# Designing a minibinder against a NifU family protein

The target is a SUF system NifU family Fe-S cluster assembly protein from the Terrabacteria group.

Target sequence: MGLEKLNNLYRDLLLDYANHPKHAKLLPDASRELTLHNTTCGDSLHLTAVIKDQTIAQIGYQAAGCTISQASASIMSEAVLGKKTSEAQRMTLAFSKMTLGEELSPQEQDLLGDATLLSGVAQFPARIKCATMAWKAIYQLVEECQEDKHE

Starting binder, 67 residues: MSEYERAILRAVEERIRRARRIAQMIRVLETIVALLADPGLSEEFKRRLDRLFDALIERVREVRRNQ

Structure prediction before any mutation:
Amino acid sequence: MGLEKLNNLYRDLLLDYANHPKHAKLLPDASRELTLHNTTCGDSLHLTAVIKDQTIAQIGYQAAGCTISQASASIMSEAVLGKKTSEAQRMTLAFSKMTLGEELSPQEQDLLGDATLLSGVAQFPARIKCATMAWKAIYQLVEECQEDKHE
Amino acid sequence: MSEYERAILRAVEERIRRARRIAQMIRVLETIVALLADPGLSEEFKRRLDRLFDALIERVREVRRNQ
């Protein structure tokens, strides 16, 4: 009974993140942007961001696809906003570990915060790419920023 | 209800009181699910955990709504 209610809460939270995103609007004056496609399930993500002083000062996106990919983009955007670019990269690495079923340290759990809501995706290999696309997008966007600074 | 169960109940209540993030609340919910599954614990203890669980479920929904 309790496990069923908890599983329903996970589903309801993920649906809420997907259906009521805070940052699902492209930034017209973004300093960085990119687009990714997941050909396996047809998901797409157009990510825009403003990076100032190695900080993700603004973030906005447009996502189409399954509920998991949309929830993940929504959760990612809330989690990385205001963070240093290096922290967003560490978050992405911890997220990848989580989706592969690896146990996270207490420090990694604190780092990911509410993104740990997606931990259950590790049980469904077909959904791992759906969950990780948004995080790959922010990692790649941040990595391109670092290359412009010759690091 | 045993001394052991009372100590656990107080610890769960304190974790609920201190939780600020949804993820922290979810971890408490997971702990409660594990405790409710233990056949060696008293019915009174499980009833009190059930009430905390239901209240915490509602608190998670309210916090998400207000974020």

The site is mostly helical. It combines the target's L6, L9, Y10, L13 and L117 with charged residues such as K5, D12, D16, D110 and D114.

All structures and binding outcomes here are computed, and none has been measured. Each round mutates the binder and compares it with the reference, the best design so far.

## Round 1

Problem: What happens to binding with R64L?

Solution: Predicted binding weakens. On binder helix 3, R64 lies against the target's L13 and Y17 and forms salt bridges with D16 and E78. Leucine touches L13 and D16 but cannot pair with acids, which probably outweighs removing a positive charge near the target's K22.

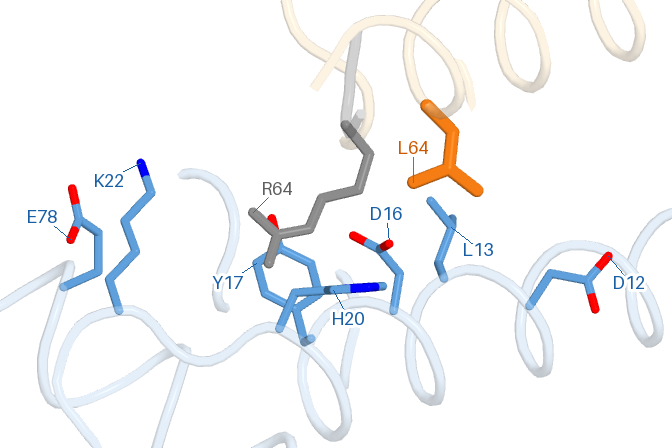
R64L near target L13, D16, Y17 and E78, with the old side chain gray, the new one orange and target residues blue. In every panel, a dashed line is a polar contact in that particular model; the text follows the consensus of the predictions, so the two can differ.

## Round 2

Problem: Does I22R strengthen, weaken or preserve binding?

Solution: It preserves it, by this prediction. This helix 2 position trades the target's L117 for contact with L13 and a salt bridge to D114. Elsewhere, polar links appear, while binder I26 and V60 lose some packing and A23 loses its backbone hydrogen bond. The changes seem to cancel, and I22 stays.

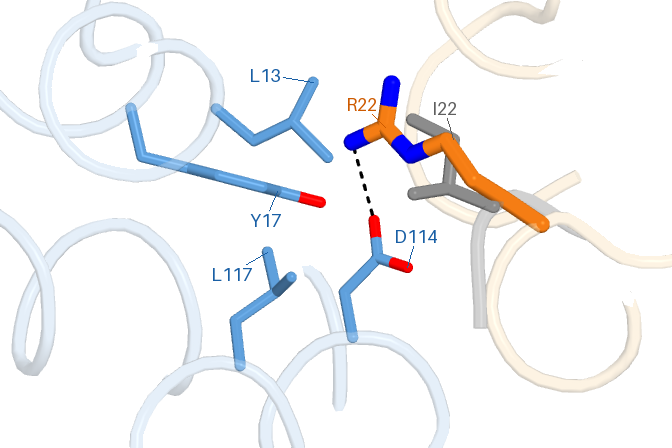
I22R near target L13, D114 and L117.

## Round 3

Problem: Does R64T reduce the binder's hold?

Solution: Yes, the modelled hold is reduced. Like leucine, threonine meets the target's L13 and D16 but loses Y17 and the salt bridges. Polarity alone apparently cannot replace arginine's reach and charge.

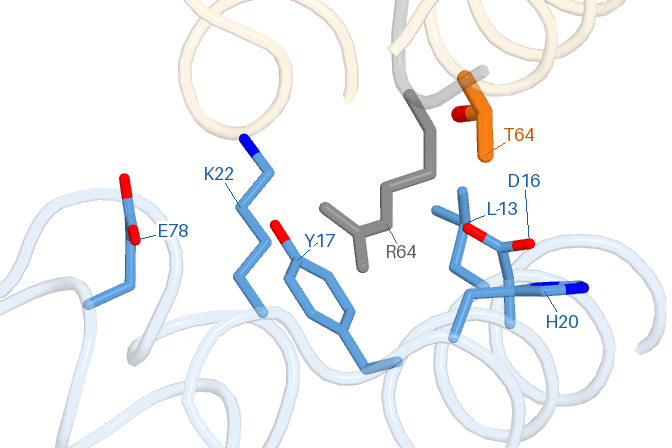
R64T near target L13, D16, Y17 and E78.

## Round 4

Problem: Is I22K harmful or helpful to the complex?

Solution: Harmful, in the prediction. Lysine leaves the target's L117 and pairs with D114, as arginine does, but misses L13, and the binder shifts. Binder I26 and V60 again lose packing, which new contacts from R65 apparently fail to offset.

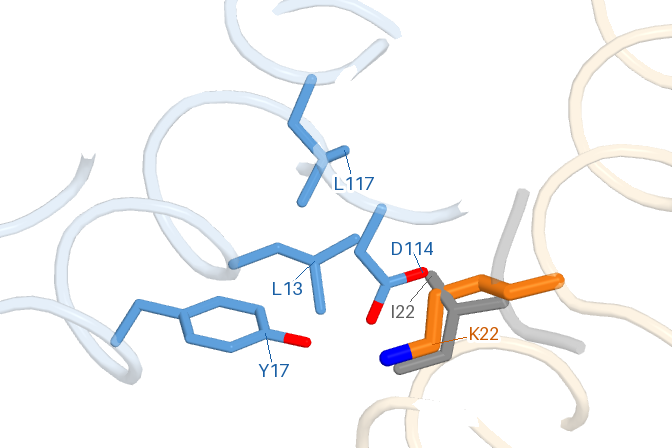
I22K near target L13, D114 and L117.

## Round 5

Problem: Does the I57L variant show enhanced affinity over the reference?

Solution: No, predicted affinity is diminished. On helix 3, I57 rests on the target's L9, whereas leucine meets K5 instead. The side chains are equal in size, so the position of the branch probably matters.

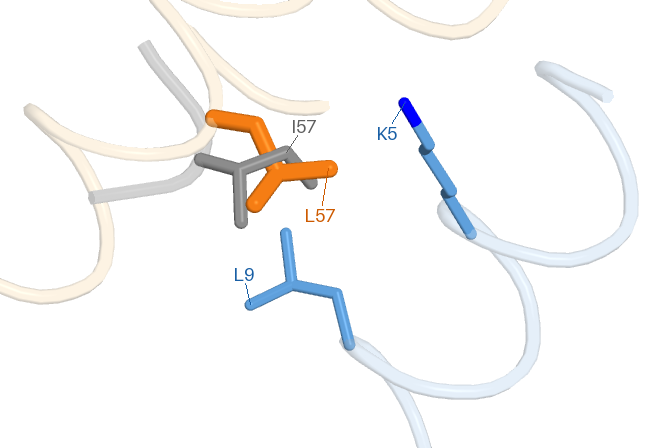
I57L near target K5 and L9.

## Round 6

Problem: Does V33Y favour or disfavour binding?

Solution: It disfavours computed binding. V33, on helix 2, sits against the target's G2, L3 and L6. Tyrosine loses L6, perhaps because its ring is too large to settle where valine fits.

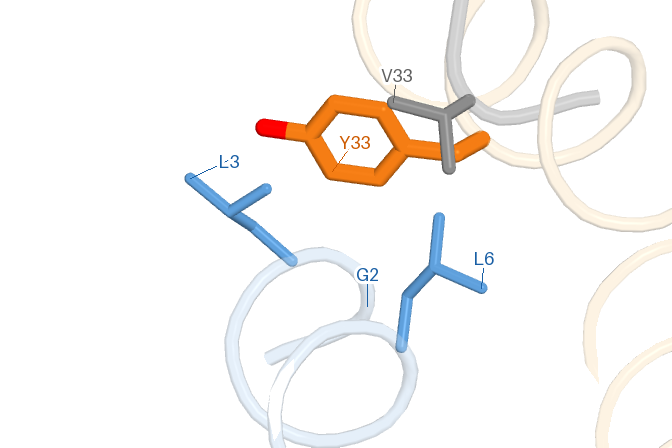
V33Y near target G2, L3 and L6.

## Round 7

Problem: What happens if we go with R61S?

Solution: Predicted binding becomes much weaker. R61, on helix 3, lies along the target's L9 and forms a salt bridge with D12. The serine variant cannot be placed reliably on the target, so its contacts are unknown. A short, neutral side chain presumably does neither job.

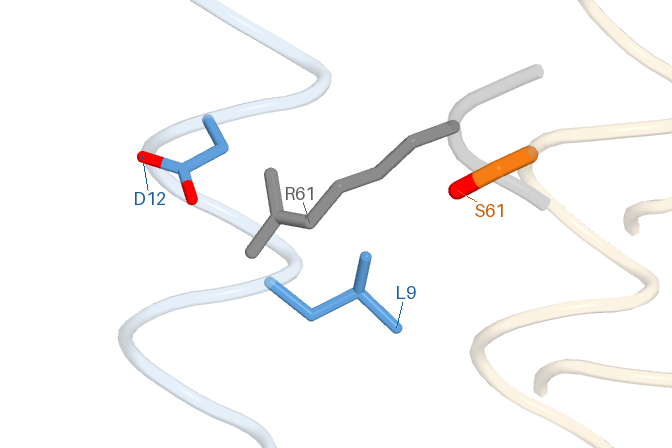
R61S near target L9 and D12.

## Round 8

Problem: What is the best estimate for I57V?

Solution: Binding is expected to stay about the same. Valine shares isoleucine's branch next to the backbone and keeps the target's L9, supporting the idea that shape matters here. The reference remains the starting design.

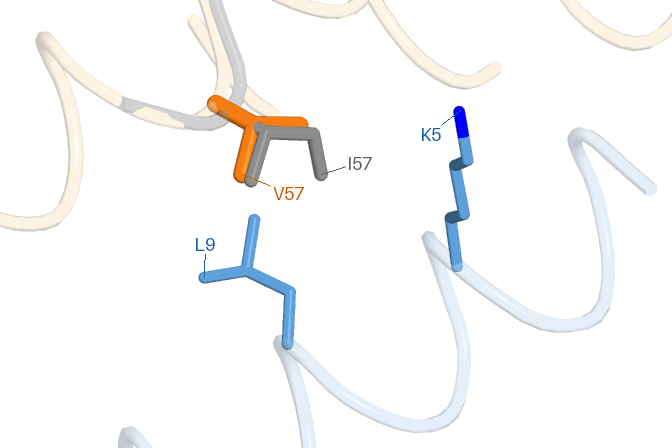
I57V near target K5 and L9.

## Round 9

Problem: Do I26M and D50E together loosen the hold?

Solution: No, the modelled hold becomes firmer. On helix 2, the flexible methionine keeps the target's L9, Y10 and L117 and adds L13. On helix 3, D50 has no lasting contact, and glutamate only grazes the target's M1. Binder E30 also gains contact with target L6. Wider hydrophobic coverage is a plausible cause, but neither mutation is tested alone. Both enter the reference.

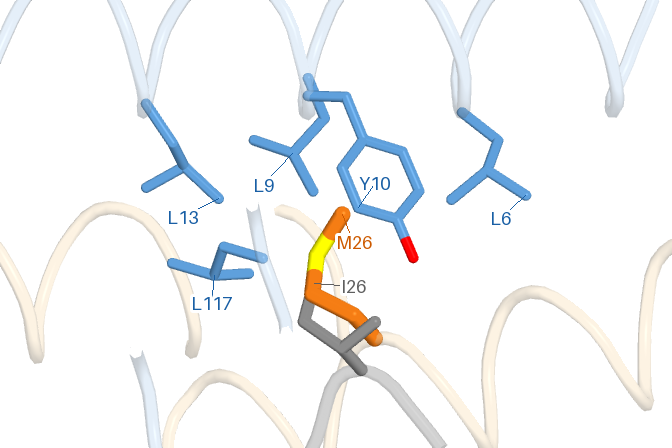
I26M near target L6, L9, Y10, L13 and L117.

## Round 10

Problem: Is R64T harmful or helpful in the updated reference?

Solution: It is predicted to be harmful again. Threonine gives up the target's Y17 and the salt bridges to D16 and E78, so the preceding mutations do not seem to make arginine dispensable.

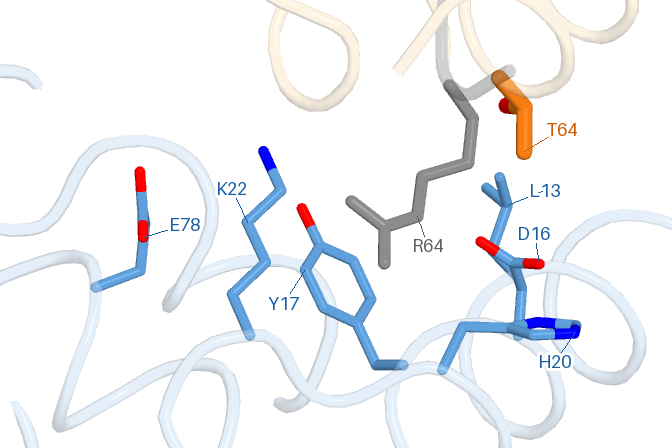
R64T near target L13, D16, Y17 and E78.

## Round 11

Problem: Does A23H enhance affinity?

Solution: Yes, computed affinity is enhanced. On helix 2, alanine offers a backbone hydrogen bond to the target's D114. Histidine instead reaches Q109 and G113 and hydrogen-bonds to D110. A larger polar side chain appears to suit this edge of the site, although binder R21 and I22 lose some contacts. A23H is carried forward.

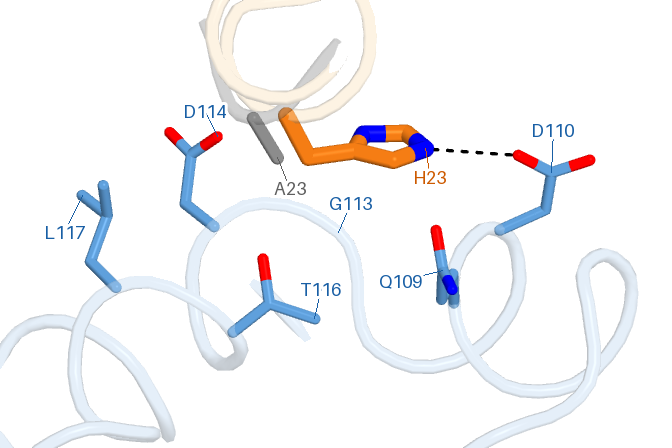
A23H near target Q109, D110, G113 and D114.

## Round 12

Problem: Do I22N and R64K together favour binding?

Solution: They strongly disfavour it in the model. Binder I22 only brushes the target's L13, D114 and L117, and asparagine drops L117. Lysine keeps the charge at position 64 yet loses Y17 and the D16 salt bridge. Binder R21 and H23 also lose hydrogen bonds to target D110, and M26 leaves L117. The blame cannot be divided between the mutations.

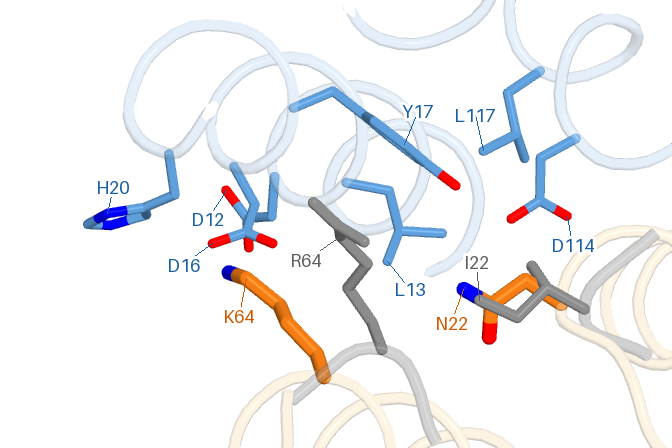
R64K and I22N near target L13, D16, Y17, D114 and L117.

## Round 13

Problem: What happens to binding with Y4R?

Solution: Predicted binding improves, and Y4R joins the reference. Neither residue at this helix 1 position makes lasting contact with the target, so the contacts do not explain the gain.

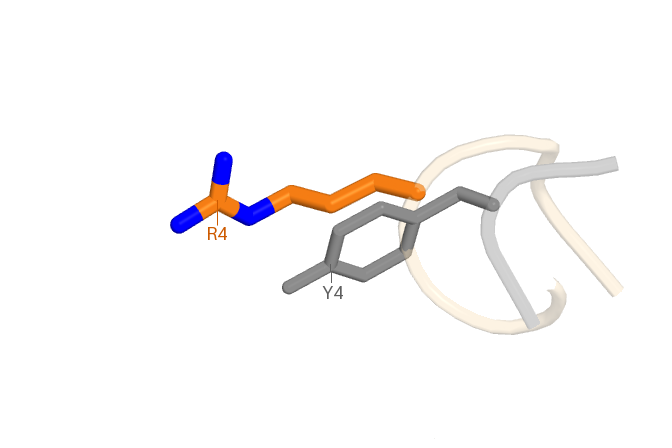
Y4R, with no target residue close enough to draw.

## Round 14

Problem: Do E30R and V60H together strengthen, weaken or preserve binding?

Solution: They greatly weaken it, by this estimate, and the variant has no dependable bound position. E30, on helix 2, touches the target's L6 and hydrogen-bonds to Y10, while V60, on helix 3, covers L9 and L13. Arginine may break that hydrogen bond, and histidine may be too bulky or polar for the leucines. Either or both could be responsible.

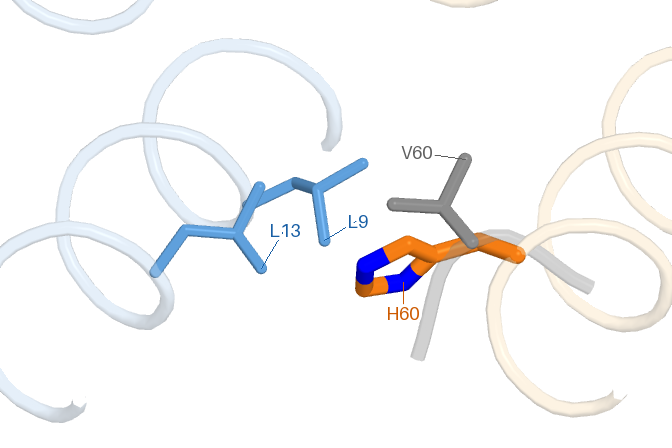
V60H near target L9 and L13, with the variant laid onto the earlier design's pose.

## Round 15

Problem: Does F53Y reduce the hold?

Solution: No, the predicted hold is about the same. On helix 3, tyrosine keeps phenylalanine's contacts with the target's G2 and K5 and adds hydrogen bonds to the backbone of G2 and L6. These bring no clear benefit, and F53 stays.

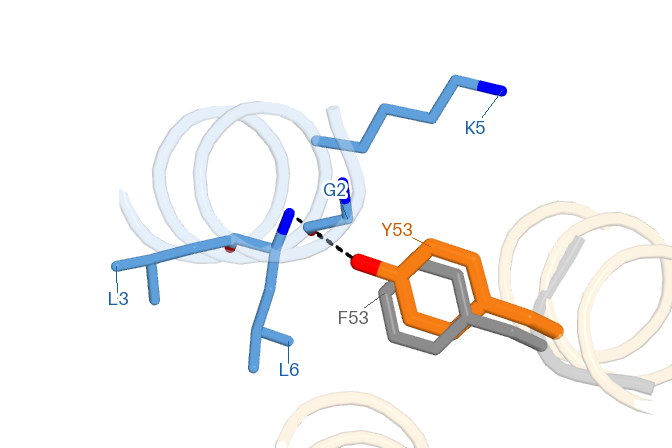
F53Y near target G2, K5 and L6.

## Round 16

Problem: Is F53N harmful or helpful?

Solution: Neither; it is roughly neutral in the model. Asparagine loses the target's G2 and only skims K5, suggesting that the ring contributes little. The reference is unchanged.

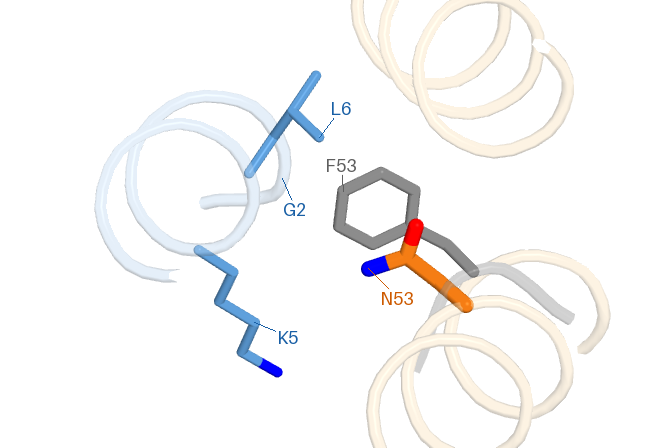
F53N near target G2, K5 and L6.

## What this target wants

The best design is that of round 13, carrying Y4R, A23H, I26M and D50E. It is predicted to bind far better than the start, with a confidently modelled interface.

Final sequence: MSERERAILRAVEERIRRARRIHQMMRVLETIVALLADPGLSEEFKRRLERLFDALIERVREVRRNQ

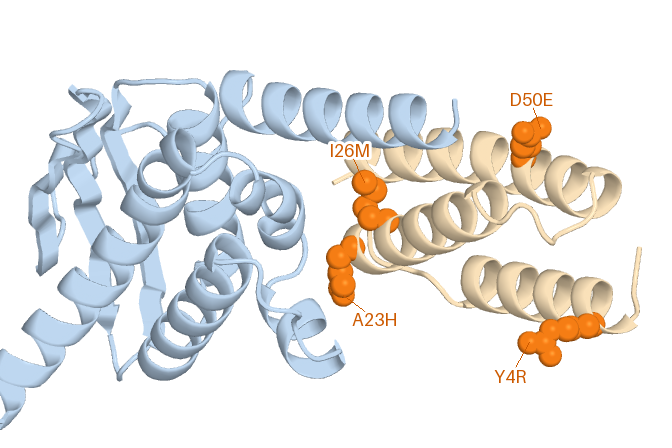
The final complex, with the target pale blue, the binder pale orange and side chains that differ from the start as orange spheres.

The predictions favour a hydrophobic face of binder M26, L29, V33, I57 and V60 over the target's L6, L9, Y10, L13 and L117. Binder position 57 suits isoleucine or valine, and position 33 suits valine over tyrosine.

Around this face, they favour binder R61 and R64, long cationic side chains that lie on target leucines and pair with D12 and D16. Binder H23 adds a hydrogen bond to target D110, and the design retains E30 bonded to target Y10 and D54 paired with target K5. Binder position 53 is tolerant, while the benefit of Y4R remains unexplained.

The predictions argue against shorter, neutral residues at binder positions 61 and 64, against I57L, V33Y and I22K, and against the pairs I22N with R64K and E30R with V60H. A new salt bridge or hydrogen bond does not by itself ensure better predicted binding.